The target is purine nucleoside phosphorylase from Desulfobacterales.

Target sequence: MRWVCDGMLRYLQFPMLAELHGFRHGIFTRFSVAQDGRKKPFNIGRGGPFLENETLSNRRRMIRATGFPTAVYARQVHGADVATWTADAVPSTFDETASADLQGDALLTRATGTGLVIQTADCQSVMLADPVARVVANVHAGWRGSIQNILERTVQTMKQRFGCRPEHLICGIGPSLGPCCAEFIHFRREIPKSYWVYRREGDRFDFWRMSTDQLVKTGVKRRNITVSGLCTRCNPQLFFSYRGQGRSAGRFAAVIGLTS

Starting nanobody, numbered sequentially along the chain: QVQLVESGGGLAKPGGSLRLSCVATGTITSIDVLGWYRQAPGKDRELVAEIIGDRLTIYADSVKGRFTISRDDAKNAVYLQMSDLKSEDTAVYYCNIFRILDVRSDDAAGYYWGQGTRVTVSS

Here is the predicted structure of the unmutated complex.
């Protein structure tokens, strides 16, 4: 993972995605950092324990740092639905940015100037880019979405709607709950037996490996998949974590889009 | 409470090298964020370098490729190796620790600063 500092904002990048011409992405952290070193919570999740006006301000700052004039947010319900953005007129504008919400846990687009936003605190954000077909996707993959094959559904939708080829896809699995902390004490009722191969000690599951294998099954080359390897619960200095922080947790953002 | 003591500042010629050290009186933990900041006369304090765990380093653009931050948790120390010094590197350099005091609270964090060590780069 590669750091970027942009004024008071800090974000992580996957090197392989950062090298793609005409693509831009970032995974923002739990804090903004003043020039004097003071850190302030940087929540982008609405309806939680943070003030709405500060949350909207943080969303504007985040999307301006990426340079996208439009931000499209997933209305995440921990499902497996895939939504496509076609660059229709945006219903609202704040601080020179336009935003929209789409129902779905995975977002796809080939529209330039649009940042696809996934928010999380432990669930995966999985970014996909086809540099040939020039399509991006951003996927919210929690355990429910993972066992419903949201990544497979996303790749299949990219193929069917945009002519993407899985062997061209460059993928990043963002900071999330790692196999060190992903405890599922009710897994016998919640997780189908076909996924129990991912079980580790203490009823913990390796969802990073599960997501990798699901992408490879679709035809994505393993060498084109990067796992961040950053557990959100183990890194409270960087990430919000519901498992670590409970109901006081905010949400951090993963953004990907086409610039050209 | 953590106290930080910087050392290794002084006078250097352009193109020279200095190594700054910062020793903490308490235990540094693996999740502490360690950093170096500097303040030139008449300017605001600015980030020089930051290290998060053993893997993630951040450098100001003005020092990339010339400065290296490192940590030694066994010695409760953080270091700044400065190479190819320039006159614009003249400043007071401050060591910083950012620490999460309660992982369940976004506002429960501690900031610890040293007294600073002066670096002067002149011919």

All structures here are computed rather than measured, so every effect on binding is a prediction.

Problem. In the binder's CDR1, I31 rests against target P236 and Q237. True or false: I31T is predicted to cost the binder some binding.

Solution. False; predicted binding improves, and this candidate becomes the current lead. T31 keeps P236 and lets go of Q237. A smaller, more polar side chain may suit the edge of this target loop.

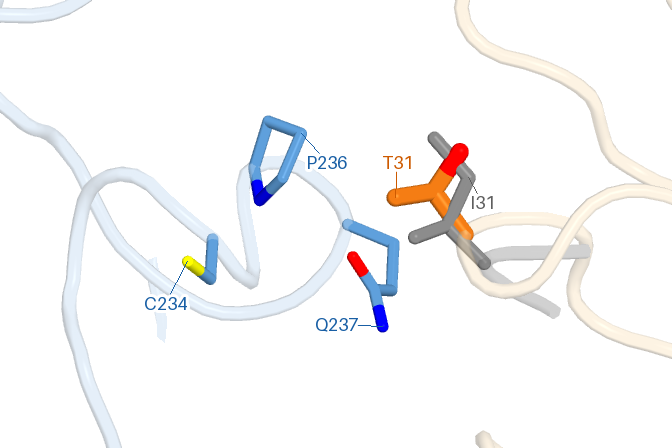
I31T beside target C234, P236 and Q237, with the old side chain gray, the new one orange and target residues blue. The close-ups each come from a single predicted structure, whose polar contacts are dashed; only those that persist from model to model count as bonds in the text.

Problem. In CDR2, L56 touches target W3, and I58 touches W3, C5 and R10. In CDR3, F98 meets target F31 and K39. Judge L56V+I58D+F98G: does predicted binding drop?

Solution. Yes, steeply, and no reliable binding pose emerges. All three swaps remove hydrophobic surface, which probably matters, but their effects cannot be separated here.

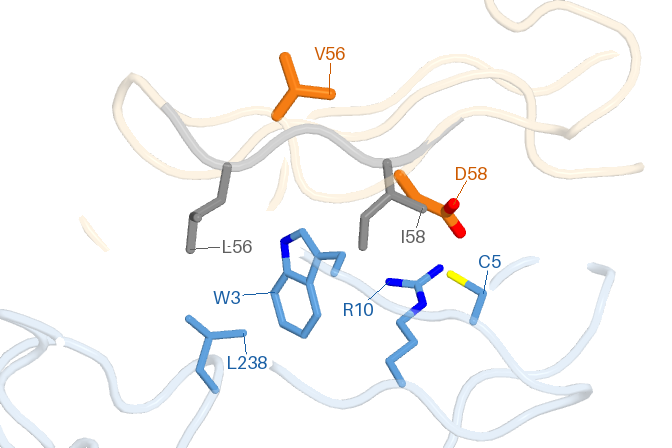
I58D and L56V overlaid on the current lead's pose, near target W3, C5, R10 and L238.

Problem. Binder I58 lies against target W3 and R10. In CDR3, I100 contacts target F31, and R104 makes a backbone hydrogen bond with target S248. Does I58R+I100P+R104L leave predicted binding intact?

Solution. No, it is badly impaired, and the binder cannot be placed with confidence. Arginine might repel target R10, or proline might distort CDR3; neither is tested alone.

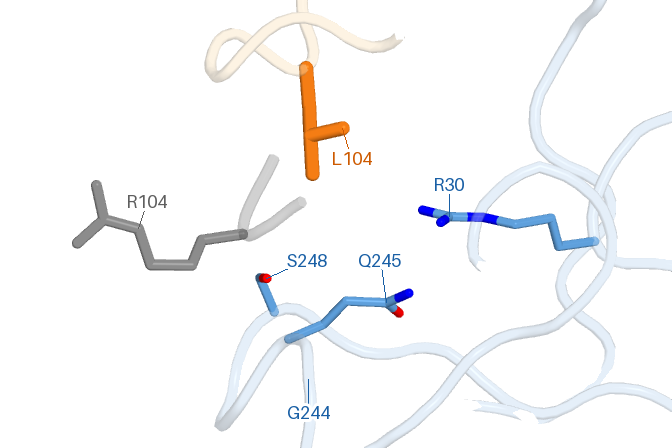
R104L overlaid on the current lead's pose, near target R30, G244, Q245 and S248.

Problem. In CDR3, I100 touches target F31 and V103 touches target P236, while Y111 leans on target R38 and hydrogen-bonds to the K39 backbone. True or false: I100R+V103L+Y111R would weaken modelled binding.

Solution. True, and severely, leaving no trustworthy pose. Adding positive charge near target R38 and K39 is a plausible cause, though the bulkier L103 could contribute.

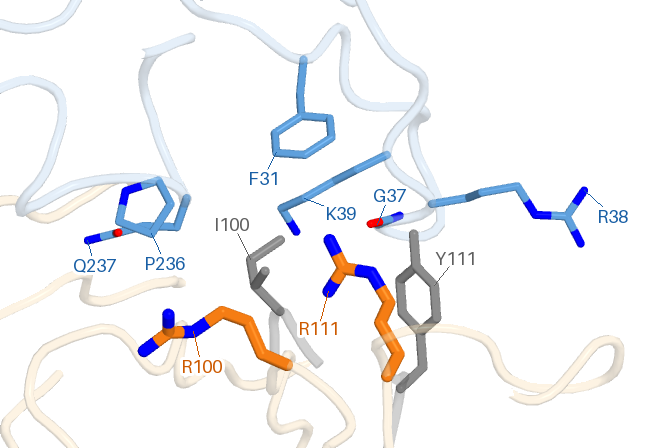
I100R and Y111R overlaid on the current lead's pose, near target F31, R38, K39, P236 and Q237.

Problem. The ring of binder F98 sits against target F31 and K39. Judge F98L: does predicted binding drop?

Solution. Yes, sharply, and the pose becomes uncertain. Leucine is hydrophobic too, so the site seems to need more than that, perhaps a broad, flat ring to cover F31 and the lysine's carbon chain.

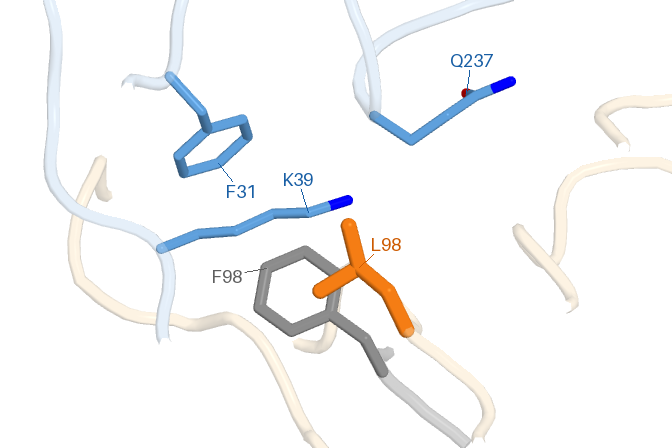
F98L with target F31, K39 and Q237.

Problem. Binder F98, still against target F31 and K39, now gives way to an amide. Does F98N leave modelled binding intact?

Solution. No, the loss is large, again without a dependable pose. Asparagine is small and polar, and probably cannot replace the ring's nonpolar contact.

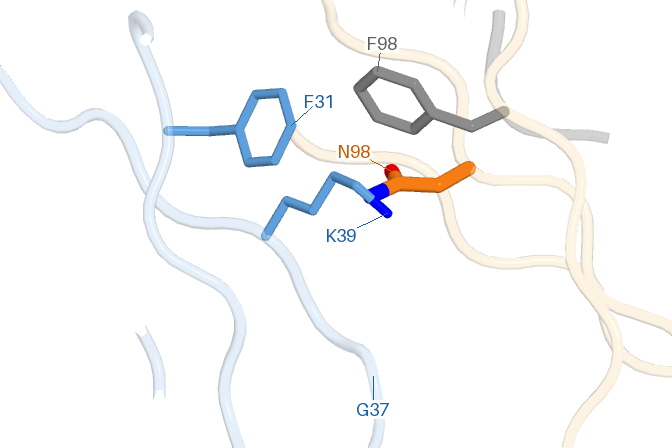
F98N with target F31, G37 and K39.

Problem. In CDR1, S30 grazes target Q237 and T31 touches target P236. Binder Y111 holds target R38 and the K39 backbone. True or false: S30N+T31I+Y111D is expected to cost binding.

Solution. True, predicted binding falls. N30 has no stable contact, I31 regains Q237, and D111 only brushes target G37, R38 and K39, without the hydrogen bond. Binder R45 and W113 pick up the target's D36 backbone and G37, respectively, while binder I58 loses R10. Undoing the helpful I31T and weakening the hold at 111 may both contribute.

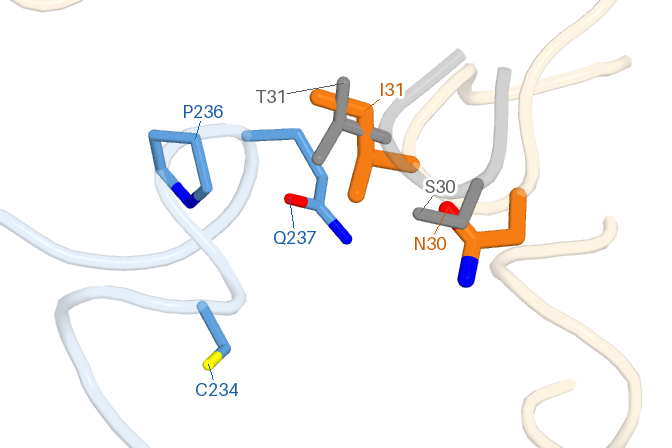
T31I and S30N near target C234, P236 and Q237.

Problem. In CDR3, D106 forms a salt bridge with target R30 and touches target P41. Judge D106P: does predicted binding drop?

Solution. No, it climbs greatly, making this the current lead. P106 only skims target R30 and S248, so contacts do not explain the gain. Proline restricts the backbone and may steady the loop in a useful shape.

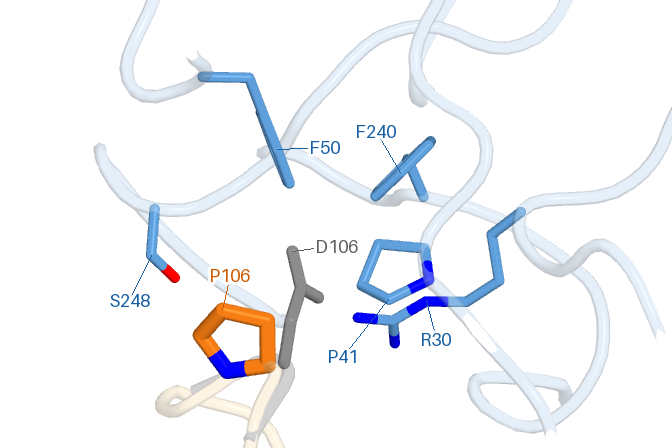
D106P among target R30, P41, F50, F240 and S248.

Problem. In CDR1, V33 contacts target Q237. In CDR2, G53 has no lasting contact and T57 grazes target W3. Does V33I+G53N+T57S leave predicted binding intact?

Solution. Yes, and improves it; all three swaps enter the current lead. I33 keeps Q237, N53 lightly meets target L230 and N235, and S57 still grazes W3. Binder R104 also gains target Q245. The fit may be snugger, but no single swap can take the credit.

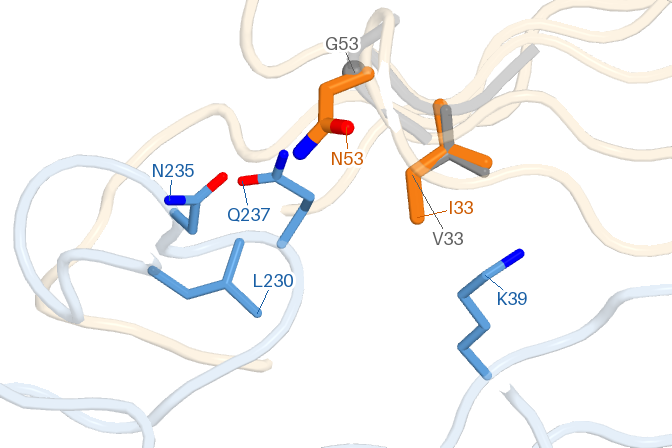
V33I and G53N near target K39, L230, N235 and Q237.

Problem. In CDR2, R55 brushes target G229 and L230, and I58 lies against target W3 and R10. True or false: R55G+I58L would reduce modelled binding.

Solution. False; it gains, and both swaps are carried forward. G55 has no stable contact and L58 keeps only W3, but binder L56 now reaches target M1 and binder I100 reaches target P236. The pair may let the loops settle more closely against the target.

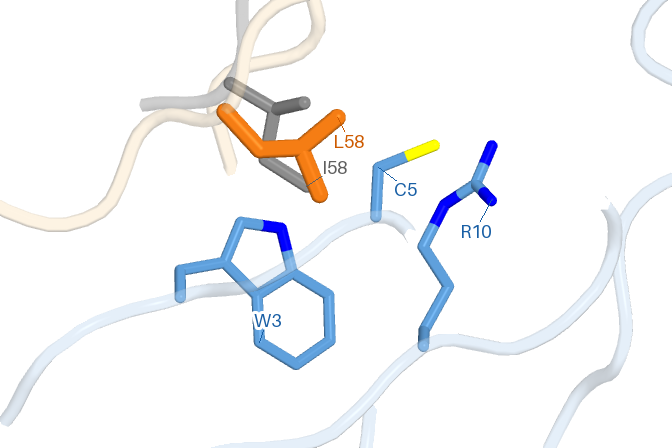
I58L with target W3, C5 and R10.

Problem. In CDR2, E50 makes salt bridges with target R10 and K39. Judge E50D: does predicted binding drop?

Solution. Yes, heavily. D50 keeps the R10 bridge but loses K39. Binder L58 gains target R10, while binder L56 loses target M1. The charge is unchanged, so aspartate, one carbon shorter, probably lacks the reach to serve both partners.

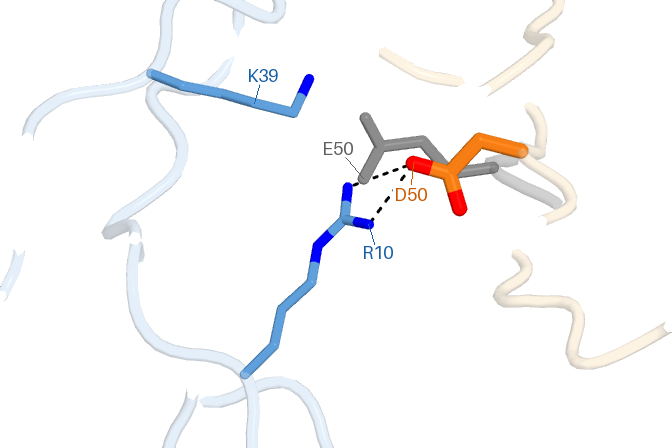
E50D with target R10 and K39.

Problem. Binder L56 touches target M1, W3 and L230, binder V103 touches target P236, and binder Y111 engages target R38 and the K39 backbone. Does L56T+V103P+Y111F leave predicted binding intact?

Solution. No, it suffers greatly, and no convincing pose is found. Threonine offers less nonpolar surface, proline constrains CDR3, and phenylalanine lacks the hydrogen-bonding hydroxyl. Any of these could be responsible.

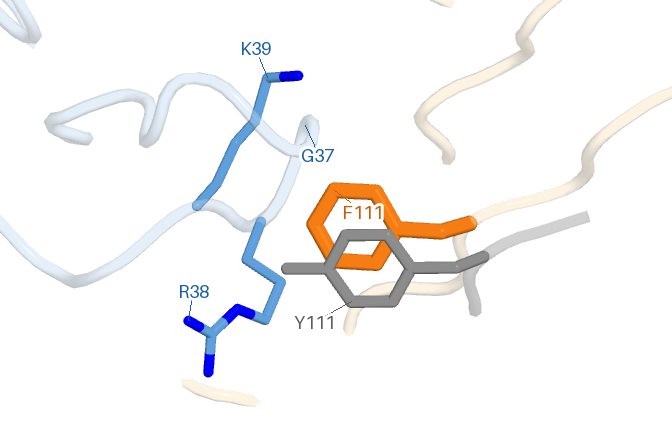
Y111F with target G37, R38 and K39.

Problem. Binder S30 skims target Q237, binder L56 contacts target M1, W3 and L230, and binder F98 covers target F31 and K39. True or false: S30P+L56F+F98H is predicted to cost binding.

Solution. True, by a wide margin. P30 still skims Q237, but F56 loses W3 and H98 loses F31. Framework residue Y37 of the binder also loses target D36. Giving up contact with these aromatic target residues is a likely cause, though the blame cannot be divided.

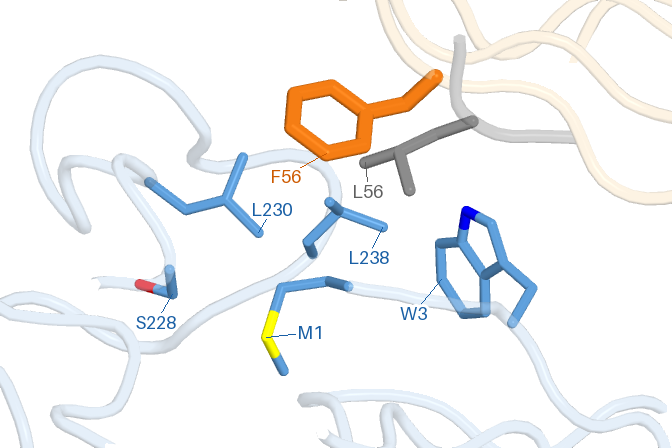
L56F among target M1, W3, S228, L230 and L238.

Problem. Binder Y111 leans on target R38 and hydrogen-bonds to the K39 backbone. Judge Y111H: does predicted binding drop?

Solution. No, it holds about steady, and the current lead keeps its tyrosine. H111 preserves the hydrogen bond but loses R38. Binder R45 gains a hydrogen bond to the target's D36 backbone, while binder I100 loses target P236 and Q237. A ring able to bond to K39 may be enough here, consistent with the poorer candidates carrying arginine, aspartate or phenylalanine, although those had other swaps too.

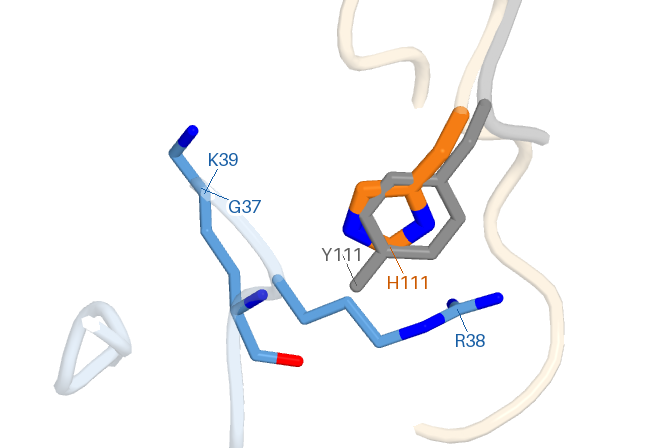
Y111H with target G37, R38 and K39.

Problem. In CDR2, I52 nestles against target W3 and L238. Does I52L leave modelled binding intact?

Solution. No, it falls a long way. L52 keeps L238 but loses W3. The two side chains are the same size, so shape is the likely reason: isoleucine branches nearer the backbone and apparently fits against the tryptophan better.

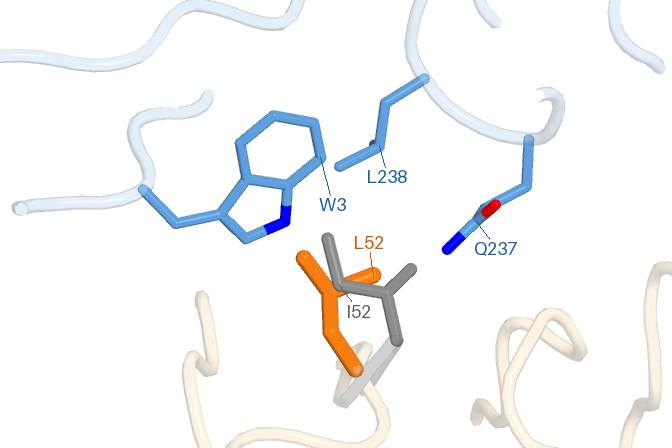
I52L with target W3, Q237 and L238.

Problem. Binder F98 contacts target F31 and K39. True or false: F98I would cost the binder some predicted binding.

Solution. True, a great deal. I98 keeps K39 but loses F31, and the interface shifts. Binder Y37 loses target D36 and G37, and binder I52 loses target W3. New contacts from binder E50, L56 and V103 to target W3, L12 and R30, respectively, do not compensate. As with the other replacements, the missing phenyl ring seems the likeliest explanation.

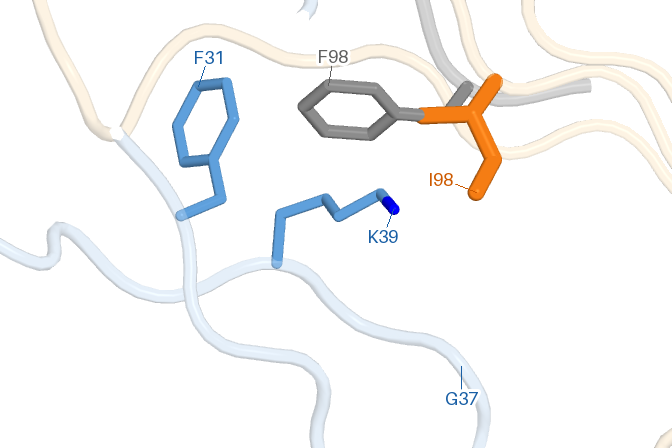
F98I with target F31, G37 and K39.

The best design overall carries I31T+V33I+G53N+R55G+T57S+I58L+D106P. Its predicted binding is far better than the starting nanobody's, and its interface is modelled with confidence.

Final sequence: QVQLVESGGGLAKPGGSLRLSCVATGTITSTDILGWYRQAPGKDRELVAEIINDGLSLYADSVKGRFTISRDDAKNAVYLQMSDLKSEDTAVYYCNIFRILDVRSPDAAGYYWGQGTRVTVSS

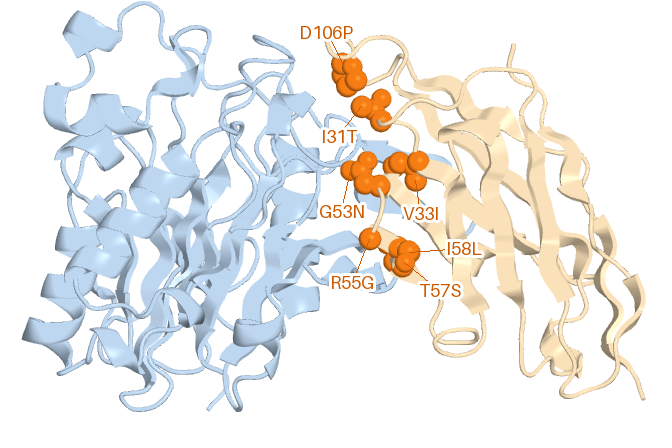
The final complex, with the target pale blue, the binder pale orange and side chains that differ from the start as orange spheres.

The predictions favor a binder with phenylalanine at 98 against target F31 and K39, glutamate at 50 bridging target R10 and K39, and isoleucine at 52 against target W3 and L238. Leucines at 56 and 58 add nonpolar cover around W3, and binder I33, I100 and V103 line the target's P236–Q237 loop, though none of these is tested alone. Position 111 appears to suit tyrosine or histidine, both able to hydrogen-bond to the target's K39 backbone. Threonine is preferred over isoleucine at 31, and proline over aspartate at 106, even at the price of a salt bridge.

The same predictions argue against replacing F98, shortening E50 or moving the branch of I52, even with a chemically similar residue. With less certainty, they also discourage arginine near target R10, R38 and K39, and proline at binder positions 100 and 103.